Designing a minibinder for ribosomal protein uL23

How does a small protein grip a surface crowded with positive charge? The site on large ribosomal subunit protein uL23 from Symbiobacterium thermophilum mixed flexible lysines and arginines with a few hydrophobic side chains and an exposed strand edge. A binder had to compensate each of these groups for the water it displaced.

The target sequence was: MEARDIILKPLITEKSVAKMSEGKYAFKVRLDANKTQIKQAIEEIFGVTVVRVNTMRVRGKLRRQGKYIGRRSDWKKAIVQLKEGDSIKVFEGL

The starting binder, 87 residues long, was: GETFENYELLRAEATVLEENSDGTVRYRLTLVLRDKNGRTETYNFTVTVKKGKSIRTIAKATVEMLEFNGEIDPDEEIELDLDIDDD

Folding the sequences together gives this model.
């Protein structure tokens, strides 16, 4: 699985920007990606060293829309901690 | 309770759901959190973490993950896989 298939997009919000000063970066990731795959993908894509990966998977809720019941799609994000001194430039300056 | 940037942790409880052969433990983690508006809610998570972490440490790491979100729906099923610093 290619690194670009694992890391879907950066998650840029007021909260994620605030955490960059701590070396923490947030990404939406492929649902079936594990922490090792995410670490390796980030290191390959951005040329950085990742010391920690935390993931959060949100399971889709059941939603009633009239007489139909459906489930929203699952999604997963990862918060990576970079080695001191490393940064990801795509977040900087944006 | 312990105070974070956006929450105050009032109570933390954990129940072991599964001990895995890879040295991790899966918990049902129950947190009672108070937000900046004084609203108190009870949240339930499934959290996988290396064996030997205290409930307090697991709760802190979980709240840190939540601080990346603006809102948390207490009815959402949330699974966390945490790599917690040893010190």
């Amino acid at each position: 699985m290619e690194a670009r298939d694992i890391i879907l997009k950066p998650l840029i919000t007021e909260k994620s920007v605030a955490k960059m000063s701590e070396g923490k970066y947030a990404f939406k990731v492929r649902l079936d990606a594990n922490k090792t795959q995410i670490k390796q993908a980030i290191e390959e894509i951005f040329g950085v060293t990742v010391v920690r990966v935390n993931t959060m998977r949100v399971r889709g809720k059941l939603r009633r829309q009239g007489k139909y019941i459906g489930r929203r799609s699952d999604w997963k994000k990862a918060i990576v901690q970079l080695k001191e001194g490393d940064s990801i430039k795509v977040f900087e300056g944006l | 309770g312990e105070t974070f940037e956006n929450y105050e942790l009032l109570r933390a409880e954990a129940t072991v759901l599964e001990e895995n052969s890879d040295g991790t433990v899966r918990y049902r983690l129950t947190l009672v959190l108070r937000d900046k508006n004084g609203r108190t809610e009870t949240y339930n998570f499934t959290v996988t973490v290396k064996k030997g972490k205290s409930i307090r440490t697991i709760a802190k790491a979980t709240v840190e993950m939540l601080e990346f979100n603006g809102e948390i729906d207490p009815d959402e099923e949330i699974e966390l896989d945490l790599d917690i610093d040893d010190d």

All the structures and binding effects I describe came from computer prediction, with no laboratory measurement behind them.

At the start, the binder's fourth strand paired with that edge, forming backbone hydrogen bonds from E77, E79 and D81 to target R59, R57 and T55. Binder M65, I78 and L80 gathered around target M56, while F68, on the binder's helix, covered a neighboring patch. Each variant was built on the running best, and all mutations were in the binder.

1. The modelled interface after D73R and I78K was plausibly less stable. Loop residue D73 lost its salt bridge to target K61, and strand residue I78 its contact with target M56. The binder shifted, gaining contacts with target K15 but losing backbone bonds to target R57 and R59. New positive charges probably suited this basic surface poorly, and neither was kept.

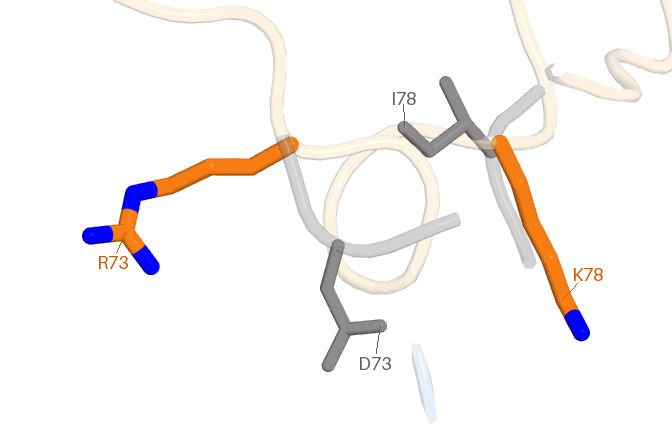
I78K and D73R are shown with the old binder laid onto the new pose, old side chains gray and new ones orange; target residues, blue in other close-ups, were too distant to draw. The close-ups each come from a single predicted structure, whose polar contacts are dashed; the description keeps to bonds found in a majority of the models.

2. If I had to sum up the prediction for E79Q and D81T, it'd be much worse. These strand acids had formed salt bridges with target R59 and K35, respectively, and the variant could not be placed reliably on the target. Removing both attractions at once may have been too costly, so the starting design stayed.

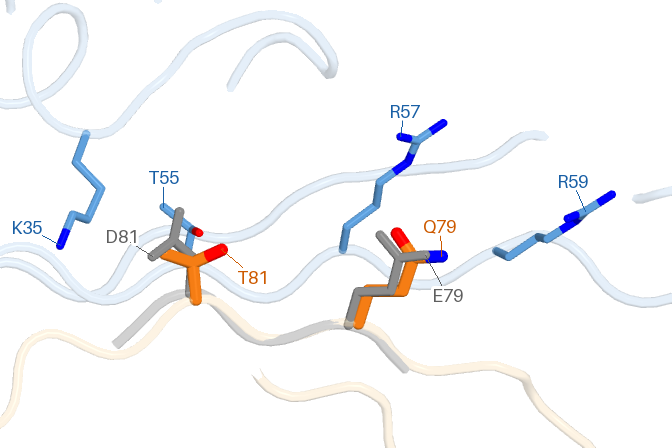
D81T and E79Q are shown with target K35, T55, R57 and R59.

3. I78M and L80E were evaluated for their effect on binding, and the computed call was strongly unfavorable. Both strand residues had rested against target M56, and now no dependable binding mode emerged. I suspect the cost of burying a carboxylate beside methionine, although I78M may have contributed. Both were dropped.

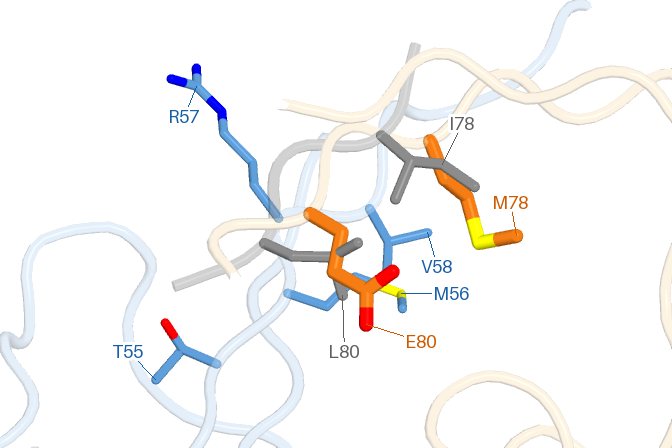
I78M and L80E appear beside target T55, M56, R57 and V58.

4. Versus the running best, the E64R, E79Q and L82P variant was predicted to be a far weaker binder, and it was discarded. Helix residue E64 had no lasting contact, but E79 had paired with target R59 and L82 had leaned on target N54. The variant's position was uncertain. Proline, lacking a backbone NH, may have distorted the pairing strand while the other mutations reduced charge attraction.

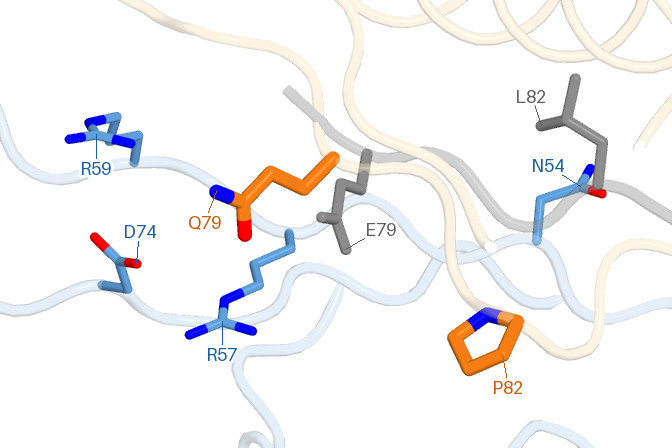
E79Q and L82P appear with target N54, R57, R59 and D74.

5. So, the N69Y and L82G variant versus the running best: the variant was expected to bind much more weakly. Loop residue N69 had hydrogen-bonded to target K77, and L82 had met target N54. With no trustworthy complex to inspect, I can only suggest that tyrosine crowded the loop or glycine loosened the strand. Neither went forward.

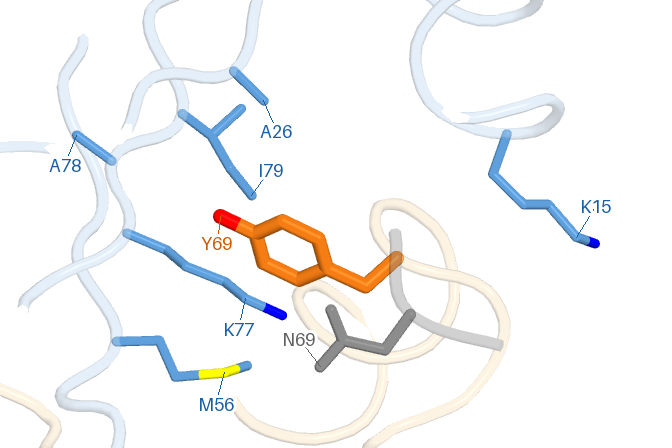
N69Y is shown among target K15, A26, M56, K77, A78 and I79.

6. The binder was changed by F68M and N69A, and what followed for predicted binding was no net effect. Methionine preserved the phenylalanine's contacts with target S16, K19, K24 and I79, losing only A26. Alanine touched target M56 and bonded to target K77 through the backbone, while binder I72 reached target W75. These exchanges apparently balanced, and the running best stood.

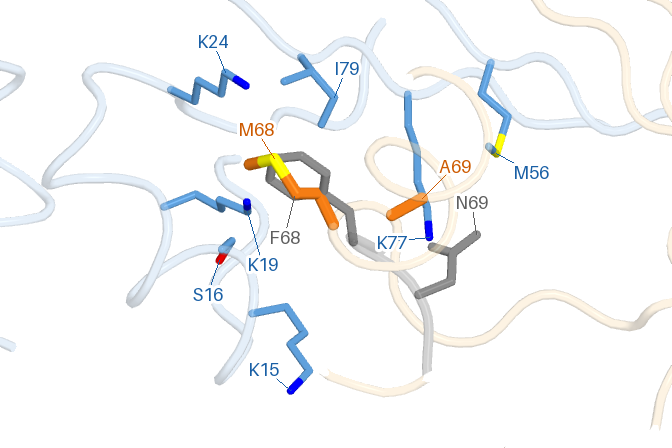
F68M and N69A appear with target K15, S16, K19, K24, M56, K77 and I79.

7. The modelled interface after E67R and L82M was plausibly far less stable, and the pair was rejected. Helix residue E67 had only grazed target K15, while L82 had lain against target N54. No convincing arrangement remained. Arginine may have repelled the lysine, or methionine fitted less well than leucine, but such modest contacts hardly explained the size of the loss.

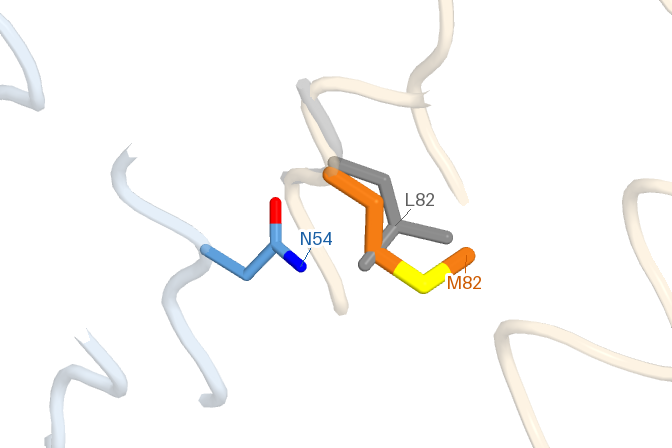
L82M is shown beside target N54.

8. If I had to sum up the prediction for N69V and D81T in a word, it'd be worse. Valine contacted target M56 and K77 but gave up asparagine's hydrogen bond. Threonine held the backbone bond to target T55 without the salt bridge to target K35, and binder E79 lost its bridge to target R59. The added packing seemingly could not repay the polar losses, and the variant was set aside.

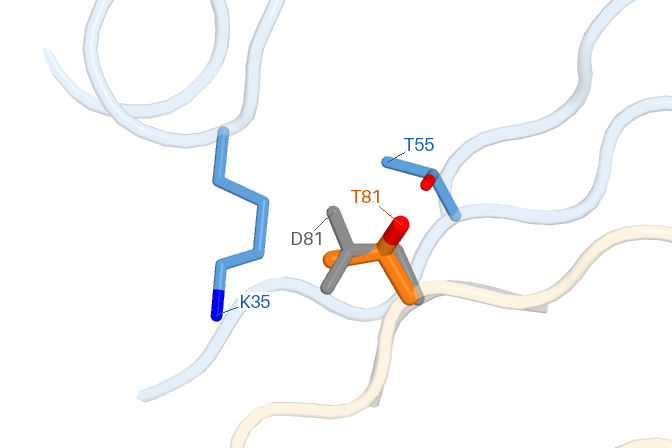
D81T is shown with target K35 and T55.

9. T40V, N69A and E76T were evaluated together, and the computed call on binding was neutral. Position 40, on the binder's third strand, made no lasting contact. Alanine traded target K77 for M56, and loop position 76 loosened its hold on target V58. Binder E79 again lost its salt bridge, suggesting that this bridge alone was dispensable. The running best was unchanged.

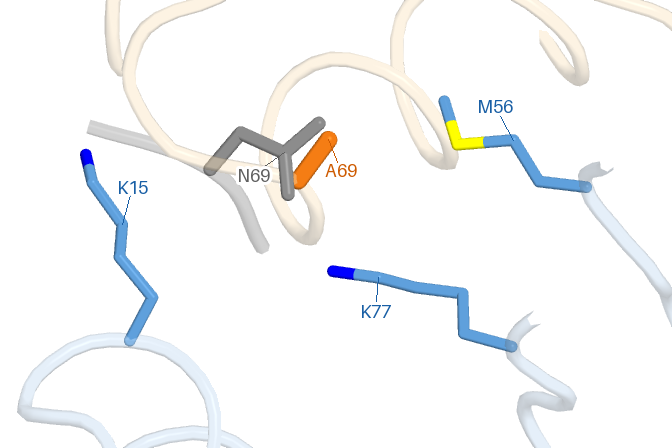
N69A appears with target K15, M56 and K77.

10. Versus the running best, the F68N and L82T variant was much the weaker binder in prediction, and it was not kept. F68 had spanned target S16, K19, K24, A26 and I79, and L82 had covered target N54. The variant found no reliable placement. Since methionine had been tolerated at binder position 68, lost hydrophobic bulk was a reasonable explanation, though either mutation could have been responsible.

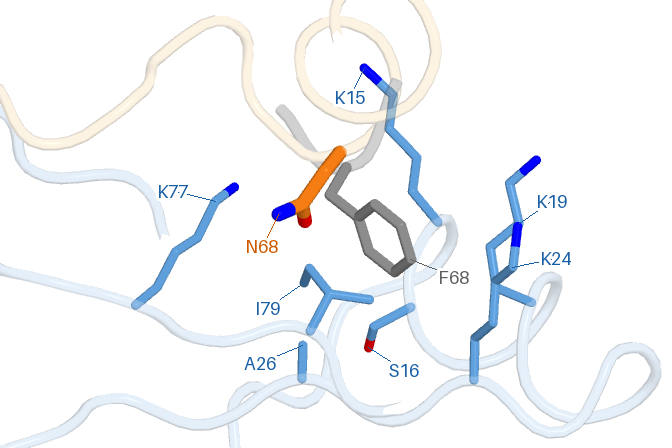
F68N is shown with the variant laid onto the earlier design's pose, among target K15, S16, K19, K24, A26, K77 and I79.

11. So, the T3R, E76D and D85Q variant versus the running best: the variant was predicted to bind tighter. All were loop mutations. R3 made no stable contact, D76 stayed against target V58, and Q85 merely brushed target R52 where aspartate had formed a salt bridge. Binder E79 also lost its bridge to target R59. The contacts did not explain the gain, but this became the running best.

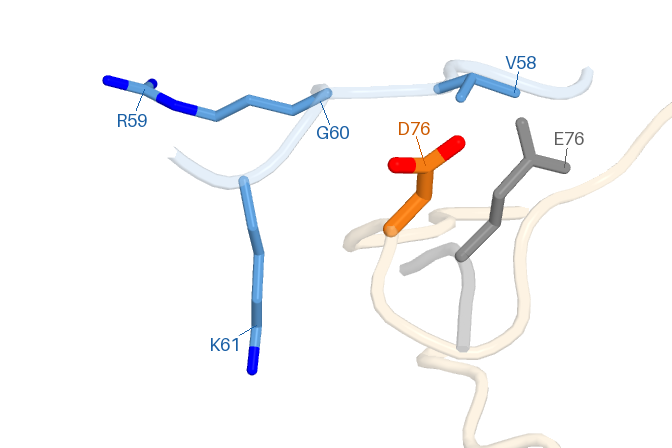
E76D appears beside target V58, R59, G60 and K61.

12. The binder was changed by E5W and L80S, and what followed for computed binding was impairment. Loop residue E5 had by now formed a salt bridge with target K15, which tryptophan replaced with packing against target E14 and K15. Serine scarcely reached target M56, and binder I72 lost that contact too. New contacts, including binder F45 against target M56, apparently fell short of compensating, and both mutations were dropped.

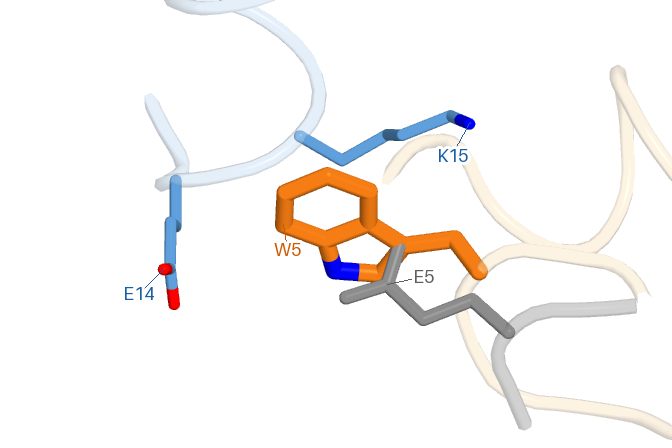
E5W is shown with target E14 and K15.

13. The modelled interface after D75W, E77V and D83F was plausibly much less stable. Loop position 75, previously peripheral, gained a backbone bond to target R59, while strand position 77 lost its own and met target M56 instead. Loop residue F83 kept its contacts with target R52 and N54 but lost aspartate's bridge to target K35. Disturbed strand pairing and the removal of three acids were likely causes, and the running best stayed.

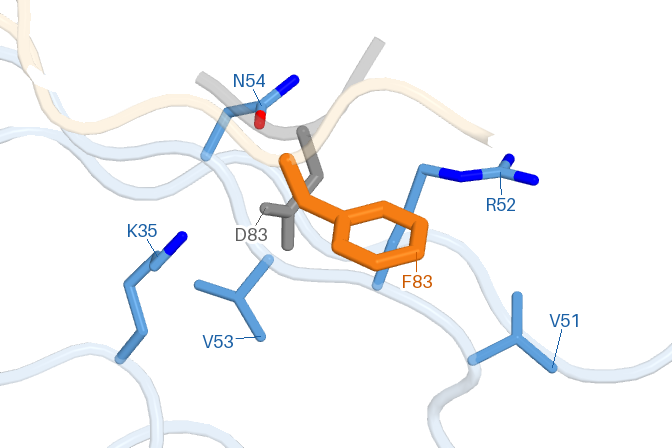
D83F appears with target K35, V51, R52, V53 and N54.

14. If I had to sum up the prediction for N69S and I72V in a word, it'd be better. N69 had been resting on target W75 and K77, which serine only skimmed, and valine maintained isoleucine's contact with target M56. Smaller side chains may have let this loop settle more comfortably, although no new contact accounted for the gain. Both mutations entered the running best.

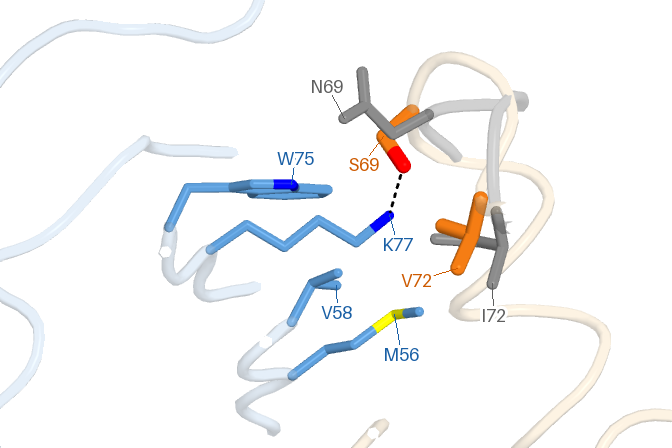
N69S and I72V are shown with target M56, V58, W75 and K77.

15. D75E and I78V were evaluated for their effect on binding, and the computed call was neutral. The longer glutamate lay against target K61, which aspartate had hardly reached. Valine retained target M56 and added V58, while binder F68 slipped off target K24. The small gains and the loss may have cancelled, and neither mutation was retained.

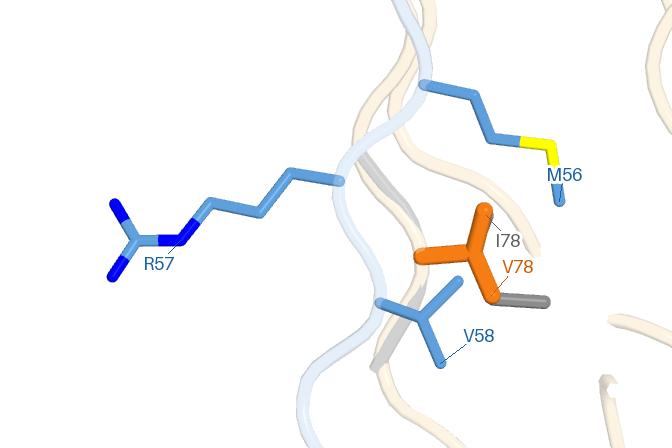
I78V appears beside target M56, R57 and V58.

16. Versus the running best, the I55V and I78V variant was predicted to be about as good a binder. Helix position 55 had no lasting target contact before or after, and V78 again touched target M56 and V58. Either branched hydrophobic residue seemed to serve at binder position 78, and the running best remained.

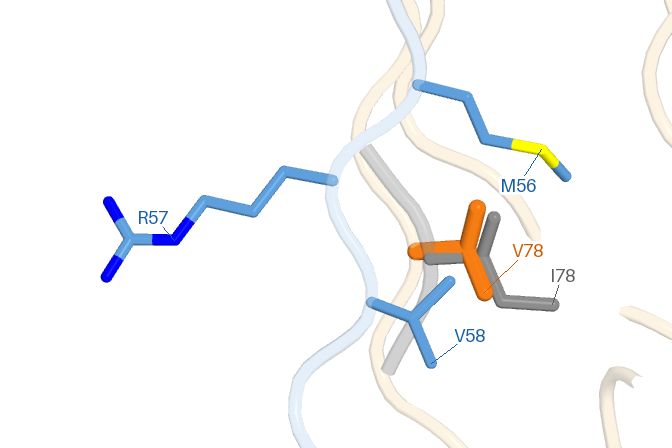
I78V is shown in this variant with target M56, R57 and V58.

The overall best was variant 14, which carried T3R, N69S, I72V, E76D and D85Q. Its interface was modelled with confidence, and it was predicted to bind far better than the starting design.

Its sequence was: GERFENYELLRAEATVLEENSDGTVRYRLTLVLRDKNGRTETYNFTVTVKKGKSIRTIAKATVEMLEFSGEVDPDDEIELDLDIQDD

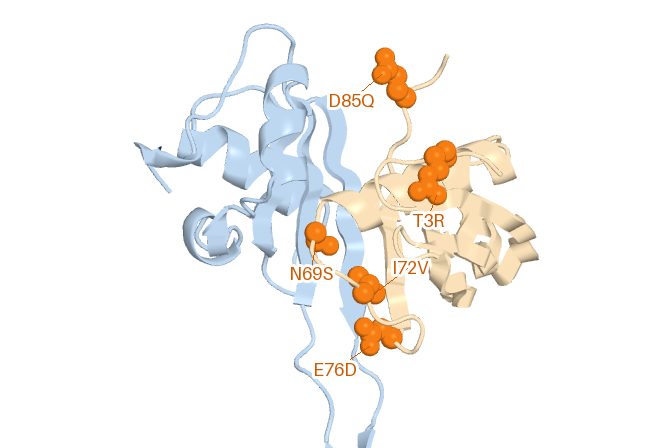
The final complex is shown with the target pale blue, the binder pale orange and side chains that differ from the start as orange spheres.

What, then, did this target want? The predictions favored a strand paired with its exposed edge through the backbones of binder E77, E79 and D81. They favored hydrophobic cover for target M56, supplied by binder M65, L66, V72, I78 and L80, and a large nonpolar side chain at binder position 68. Around that core, binder acids E5, D73 and D81 met target K15, R72 and K35, while small residues suited binder position 69.

The predictions disfavored charged or polar residues at binder positions 78 and 80, a small polar residue at 68, and reversing or stripping away acids near the interface, although losing D85 was tolerated. Every variant that replaced binder L82 fared far worse. Because mutations always came in groups, these preferences remain inferences, but they favored preserving the paired strand, its leucines and the hydrophobic core while making modest changes in the loops.